How does a binder grip a surface where aromatic rings sit among charged side chains? The rings favor burial, while the charges give up water only at a cost unless they find polar partners. A site on the ABC-type transport auxiliary lipoprotein component domain-containing protein from Planctomycetota poses this problem to a 116-residue nanobody. Every structure and binding effect described here is predicted by computation, not measured.

Target sequence: MKKLALILAIAVMGATLSGCGKSQQGYSNQFLYPDNVESVYVEMFQNDTFRRGLEYELTDALAKRIEAETPYKIISDRDLADTVISGKIIDWDNDVLAYERQTGRPMEEQAEVVAVVNWKNLKTGQLMISEKRVSDSMTFSEWLNQSFNYASVVAANRLAERIVEQMQTKW

Starting nanobody: EVQLVESGGGLVQPGRSLTLSCAASGFIFRSYYAGWYRQAPGKQRELVAAIYDDDIYYADSVKGRFTISRDNAKNSIYLQMNSLRPEDTALYYCAADDPEIFRTYWGQGTQVTVSS

In silico complex, binder last:
């Protein structure tokens, strides 16, 4: 919560500045997160896909994004945290977009990754997010030497961004 | 033409055992991710067990009770289900995934019902 208080003070000061031409929306977005809680424990996501290891990438990416983009502090001990985020990766789907003409080898692909997310206030029992399906997609290419490991890192970061968007206060 | 054919489902009492089988044609299980999913009515489908090369995964809810195996000579995988509980009642699907193209092939499913 100290990050929220600091960011709030900066955003208010930034809103009084004239002549910059910058959007005020970036500073004001930080007020859109619930302020009745201060910390988050990110539980290791479950993974119901054959793609093992994606759960580690997602959990790590999510913790980093929460720390960077929200007022919340990441706590490594669940008993000390105000809230817990948990979830499950339920699907990884891939479509081949292009084949190499002579070999039939896939050369460009699109992956979609899907997770179900929960965010629970541990002090009140409130489900701040309840079984919310989030997804994202990305393309990768053998022409650019983009491997499964690359695709997994990109997918994890995109999905983490979608999850942080769901943590915003609903309008 | 890829096909996965499950068998071995049925109605059993709690505490009993069943063995599910899945035979493949059109590909070789040894070269694929392969495993078993299950879906109970009104619930999301979940991965139960998977095998790839020498690596085996089990869901926490079945560890110690279920065993996946592969018989390369018969191009088949099996799920030995011991100490069955009413919570194991579900439609069980065999699935396989080509590690190079990320395409998942599904069987039609076999029903397992555990009731007293």
């Amino acid at each position: 919560m100290k990050k929220l208080a600091l960011i709030l003070a900066i955003a208010v000061m930034g809103a009084t500045l004239s002549g910059c031409g910058k959007s005020q929306q970036g500073y004001s977005n930080q007020f859109l997160y619930p302020d009745n809680v201060e910390s988050v424990y990110v539980e290791m996501f479950q993974n119901d896909t054959f793609r093992r290891g994606l759960e580690y990438e997602l959990t790590d990416a999510l913790a980093k994004r929460i720390e960077a983009e929200t007022p919340y502090k990441i706590i490594s001990d669940r008993d000390l945290a105000d809230t817990v985020i948990s979830g499950k990766i339920i699907d990884w789907d891939n479509d081949v977009l292009a084949y190499e003409r002579q070999t039939g080898r896939p050369m460009e692909e699109q992956a979609e990754v899907v997770a179900v997310v929960n965010w629970k206030n541990l002090k009140t029992g409130q489900l701040m997010i309840s079984e919310k399906r989030v997804s994202d997609s990305m393309t990768f290419s053998e022409w650019l030497n983009q491997s499964f490991n690359y695709a997994s890192v990109v997918a994890a970061n995109r999905l983490a961004e979608r999850i942080v968007e769901q943590m915003q206060t609903k309008w | 033409e890829v096909q996965l054919v499950e068998s071995g489902g049925g109605l059993v009492q709690p505490g009993r055992s069943l063995t599910l089988s899945c035979a493949a044609s059109g590909f070789i299980f040894r070269s694929y991710y392969a495993g078993w999913y299950r879906q109970a009515p009104g619930k999301q489908r979940e991965l139960v067990a998977a095998i790839y090369d020498d690596d085996i995964y089990y869901a926490d809810s079945v560890k110690g009770r279920f065993t996946i195996s592969r018989d390369n000579a018969k191009n088949s995988i099996y799920l030995q289900m011991n100490s069955l509980r009413p919570e194991d009642t579900a439609l069980y699907y065999c699935a396989a995934d080509d590690p190079e193209i990320f395409r998942t092939y599904w069987g039609q499913g076999t029903q397992v019902t555990v009731s007293s």

Numbering runs sequentially along each chain, not by an antibody scheme. Target residues are always labelled as such; all others belong to the binder.

The site combines a loop (target N47 to R52), strand residues (target D91 to N94, and V96) and a helix bearing target F148. At the start, binder Y33, Y37, L47, A50, A95 and D97 surround target F50. Each round modifies the incumbent, the best design so far.

## Round 1: F102->T

Basically, F102->T pushes predicted binding downward. In CDR3, F102 rests against target R51, W92, N94, F140 and F148. Threonine is smaller and branches near the backbone, so it may fit this patch poorly. The variant has no reliable pose from which to read new contacts, and it is dropped.

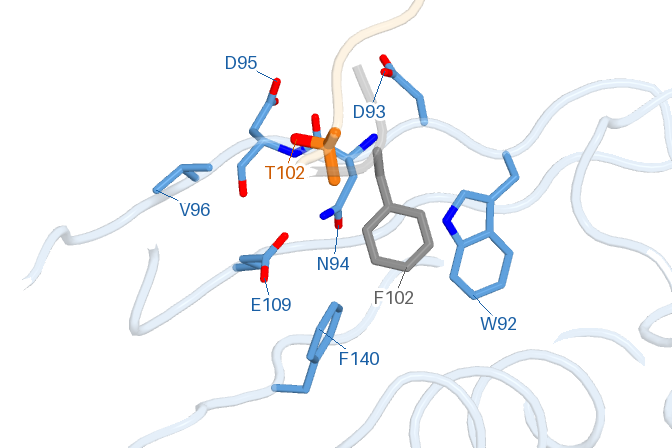
F102->T overlaid on the earlier pose near target W92, N94 and F140, with the old side chain gray, the new one orange and target residues blue. Throughout, dashed lines are the polar contacts of just the one model drawn; some don't hold up in repeat predictions, and the text doesn't count them.

## Round 2: A50->I + A95->Y

The A50->I + A95->Y variant may well bind less tightly than the incumbent, according to the prediction. Both alanines, in CDR2 and CDR3 respectively, touch target F50. Larger side chains plausibly crowd that ring, but the new placement is uncertain and neither substitution is isolated.

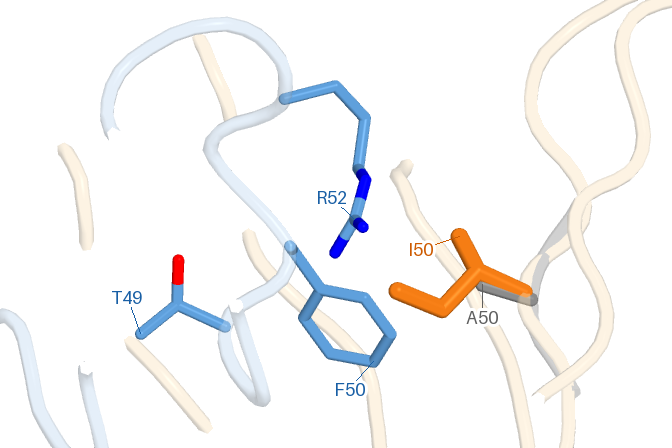
A50->I overlaid on the earlier pose beside target T49, F50 and R52.

## Round 3: D98->W

In silico, the affinity of the D98->W variant declines relative to the incumbent. D98 in CDR3 only grazes target R51, and the tryptophan variant cannot be placed with confidence. The contacts do not explain this loss.

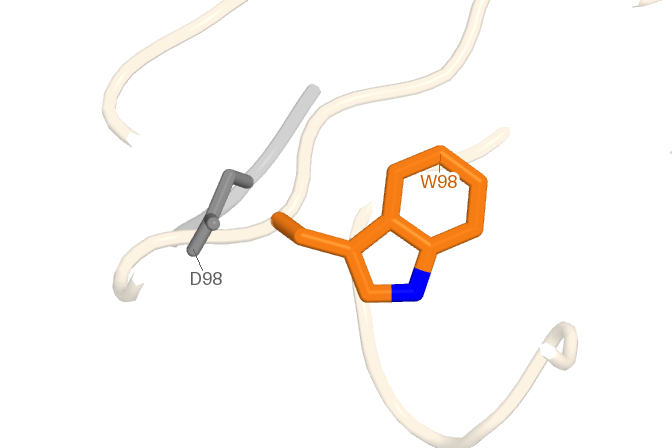
D98->W overlaid on the earlier pose, with no target residue near enough to draw.

## Round 4: Y33->R + E100->D + F102->L

The expectation is that Y33->R + E100->D + F102->L weakens binding. Y33 in CDR1 lies against target F50 and R51, so arginine could bring like charges together. Leucine removes the ring of F102, while aspartate shortens a side chain that only brushes target E109 and F148. No dependable pose emerges, and the causes cannot be separated.

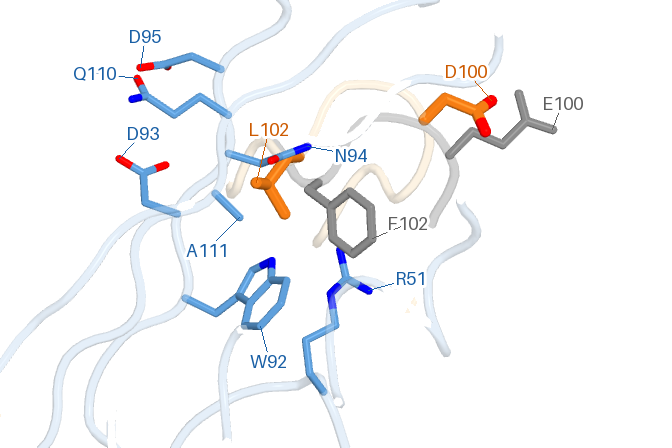
F102->L and E100->D overlaid on the earlier pose near target R51, W92 and N94.

## Round 5: P99->V

P99->V pushes computed binding downward. P99 has only marginal contact with target R51 and F148, and the variant's pose is unresolved. Proline restricts the backbone, so a change in CDR3 shape is one possible cause.

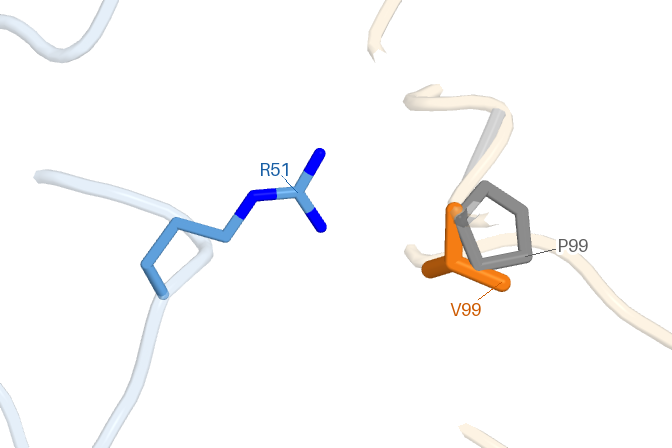
P99->V overlaid on the earlier pose beside target R51.

## Round 6: Y33->E + I101->Y

As modelled, the Y33->E + I101->Y variant may well bind less tightly than the incumbent. Glutamate might complement target R51, but it gives up a ring against target F50. Tyrosine adds bulk where I101 skims target N94, P106 and E109. Either could matter, and the new contacts are uncertain.

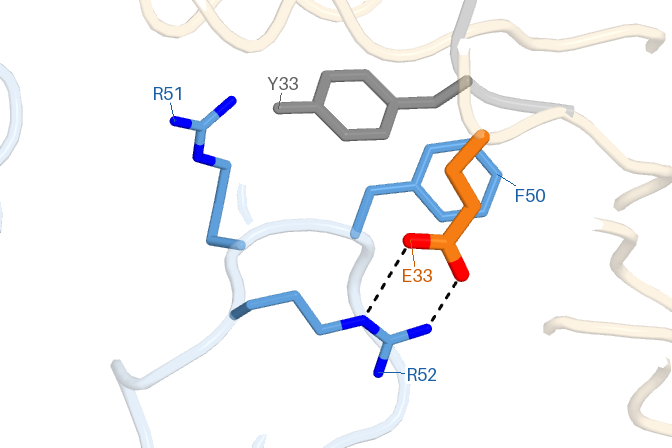
Y33->E with target F50, R51 and R52.

## Round 7: D97->Y + P99->W + F102->Q

With D97->Y + P99->W + F102->Q, computed affinity falls below the incumbent's. CDR3 loses the salt bridge from D97 to target R51, its proline and the packing of F102 all at once. Two large new rings may be hard to accommodate, though there is no trustworthy pose to check.

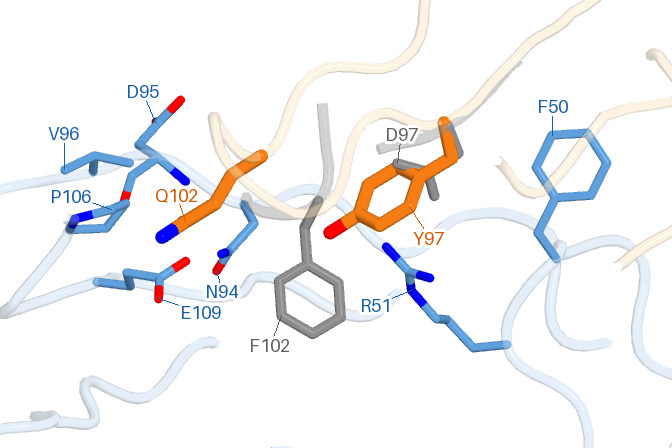
F102->Q and D97->Y overlaid on the earlier pose near target F50, R51 and N94.

## Round 8: A34->T + D97->L

The prediction is that A34->T + D97->L weakens binding. A34 in CDR1 scarcely reaches target F50, whereas D97 touches that ring and pairs with target R51. Leucine's side chain cannot hydrogen-bond, which may leave a polar group unsatisfied. The variant settles into no clear pose.

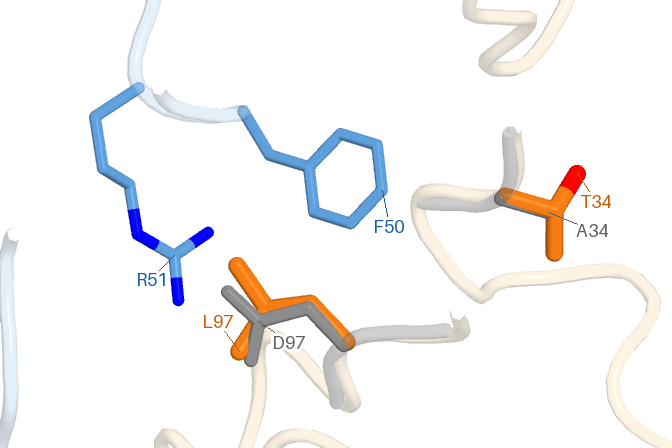
D97->L and A34->T overlaid on the earlier pose beside target F50 and R51.

## Round 9: A50->V + D97->L

Basically, A50->V + D97->L lowers predicted binding. Valine may crowd target F50, and leucine again removes a polar partner for the target. Neither is tested alone, and the pose is unreliable. The starting design remains the incumbent.

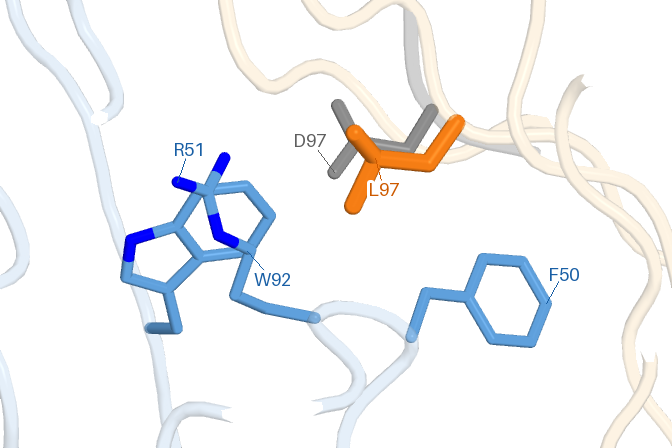
D97->L with target F50, R51 and W92.

## Round 10: F29->V + E100->V + F102->G

The F29->V + E100->V + F102->G variant is predicted to bind far more tightly than the incumbent. Position 29 has no steady target contact before or after. V100 makes a backbone-to-backbone hydrogen bond with target F148, and the packing of F102 gives way to hydrogen bonds from the G102 backbone to target R51 and N94. Glycine may let the loop approach more closely, although the gain belongs to the trio.

The pose also shifts: Y33, Y52 and D55 meet target R52, while Y37 and L47 release target D48. All three substitutions carry forward.

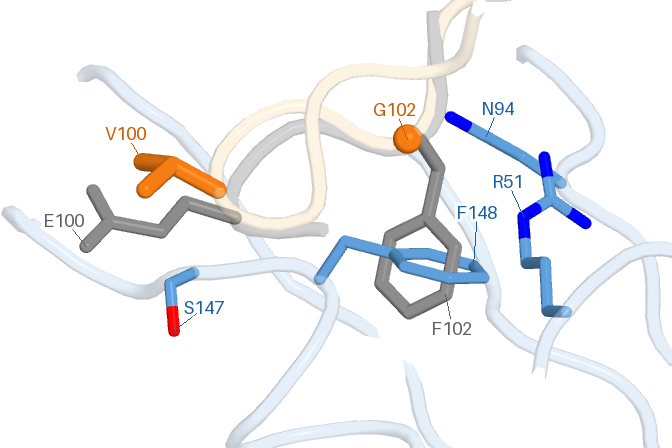
F102->G and E100->V near target R51, N94 and F148, with the old binder overlaid on the new pose.

## Round 11: D97->Q

In silico, D97->Q improves affinity over the incumbent. Glutamine gives up the salt bridge with target R51 but stays against target F50, and it reaches target W92, both packing there and hydrogen-bonding to the backbone. A longer, neutral amide seems to suit this spot between loop and strand.

The pose shifts again. Y37 and L47 regain target D48, and T104 hydrogen-bonds to target D93, while Y33 leaves target R51 and R52 and L47 leaves target T49. Q97 is kept.

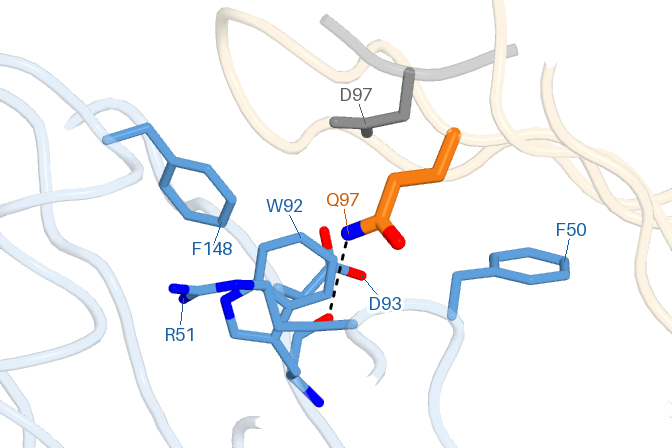
D97->Q with target F50, R51 and W92.

## Round 12: I101->T + T104->K

The expectation is that I101->T + T104->K strengthens binding. Position 101 keeps its backbone hydrogen bond to target N94. Position 104 trades its hydrogen bond to target D93 for packing there, a salt bridge with target D91 and a hydrogen bond to the backbone of target W92. Lysine's reach and charge plausibly suit this acidic strand, though its effect is not isolated. Both substitutions join the incumbent.

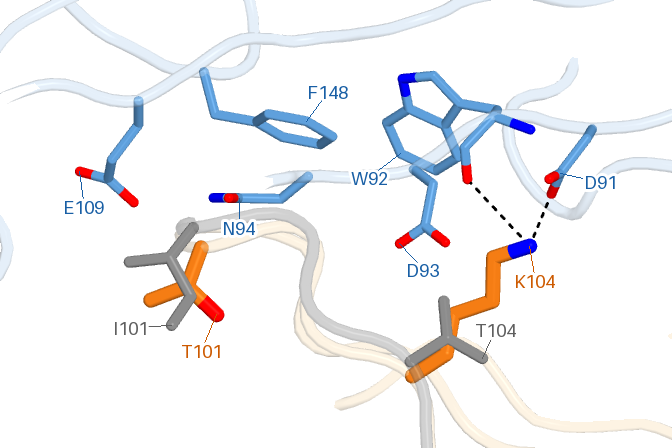
T104->K and I101->T with target D91, W92, D93 and N94.

## Round 13: A34->V + D53->K

A34->V + D53->K leaves predicted binding about where it was. Valine, like alanine, hardly reaches target F50, and position 53 in CDR2 makes no lasting contact with either charge. The incumbent stays.

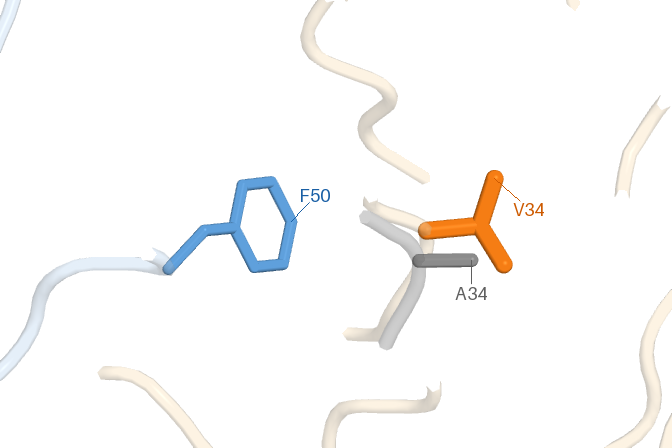
A34->V beside target F50.

## Round 14: V100->D

Taken alone, V100->D may well match the incumbent in modelled affinity. By now V100 only brushes target F148, as does aspartate, so the position seems tolerant. R103 gains contact with target N94 without evident benefit, and V100 is retained.

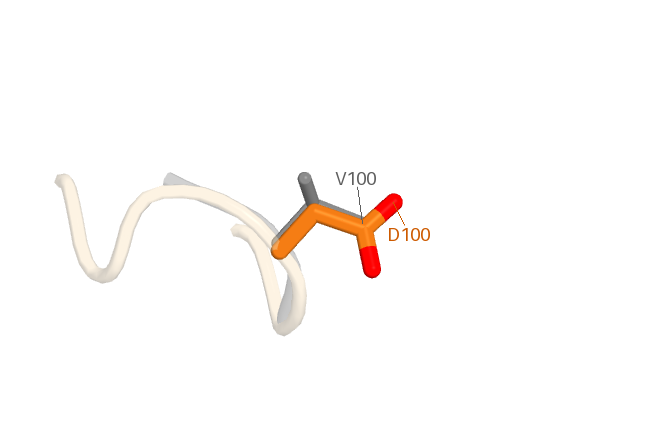
V100->D, with no target residue close enough to draw.

## Round 15: Y57->W + P99->Y + G102->V

The prediction is that Y57->W + P99->Y + G102->V greatly weakens binding. Position 57 still lies against target R52, and Y99 adds a hydrogen bond to target N149. V102 presses on target W92, D93, N94 and F148, a patch that glycine at most grazes, and R103 meets target N94.

However, Y33 and Q97 lose their packing against target W92, and K104 loses its hydrogen bond there. The added bulk may displace more valuable contacts than it creates, though no single substitution can be blamed. None is kept.

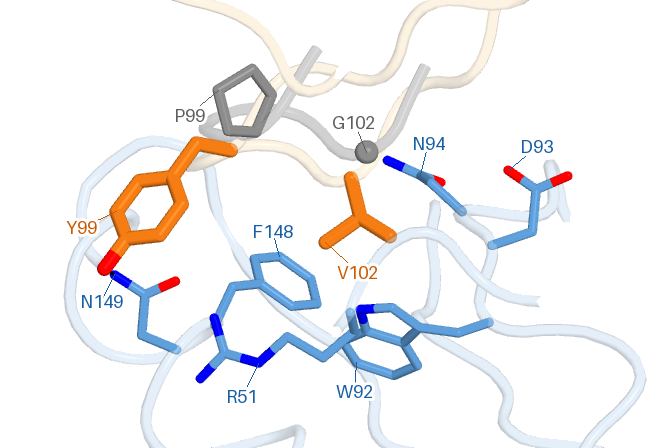
G102->V and P99->Y with target W92, N94, F148 and N149.

## What the predictions favor

The best design comes from round 12. It carries F29->V + D97->Q + E100->V + I101->T + F102->G + T104->K, has a confidently modelled interface and is predicted to bind far better than the start.

Final sequence: EVQLVESGGGLVQPGRSLTLSCAASGFIVRSYYAGWYRQAPGKQRELVAAIYDDDIYYADSVKGRFTISRDNAKNSIYLQMNSLRPEDTALYYCAAQDPVTGRKYWGQGTQVTVSS

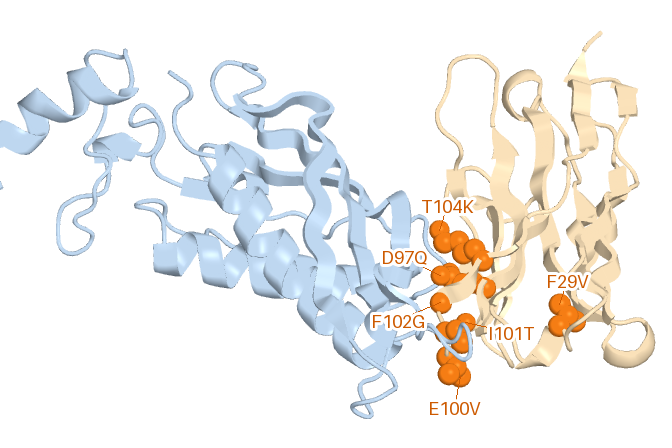
The final complex, with the target pale blue, the binder pale orange and side chains that differ from the start as orange spheres.

At the target's loop, the predictions favor a pocket for target F50 built from aromatic Y33 and Y37, aliphatic L47 and small A50 and A95. Y37 and L47 also hold target D48, and aromatic Y57 lies against target R52.

Along the strand, they favor a neutral amide at 97 and a long, positive side chain at 104. Both converge with Y33 on target W92, and K104 also pairs with target D91. Position 101 engages target N94 through its backbone, with either isoleucine or threonine, and the best designs have glycine at 102. Positions 53 and 100 appear permissive.

The predictions discourage bulk at 50 and 95, charge at 33, leucine or tyrosine at 97, tryptophan at 98, replacing P99, and threonine or valine at 102. Most of these warnings rest on combined substitutions and are therefore tentative. New contacts appear to be a poor trade when they loosen the hold on target W92.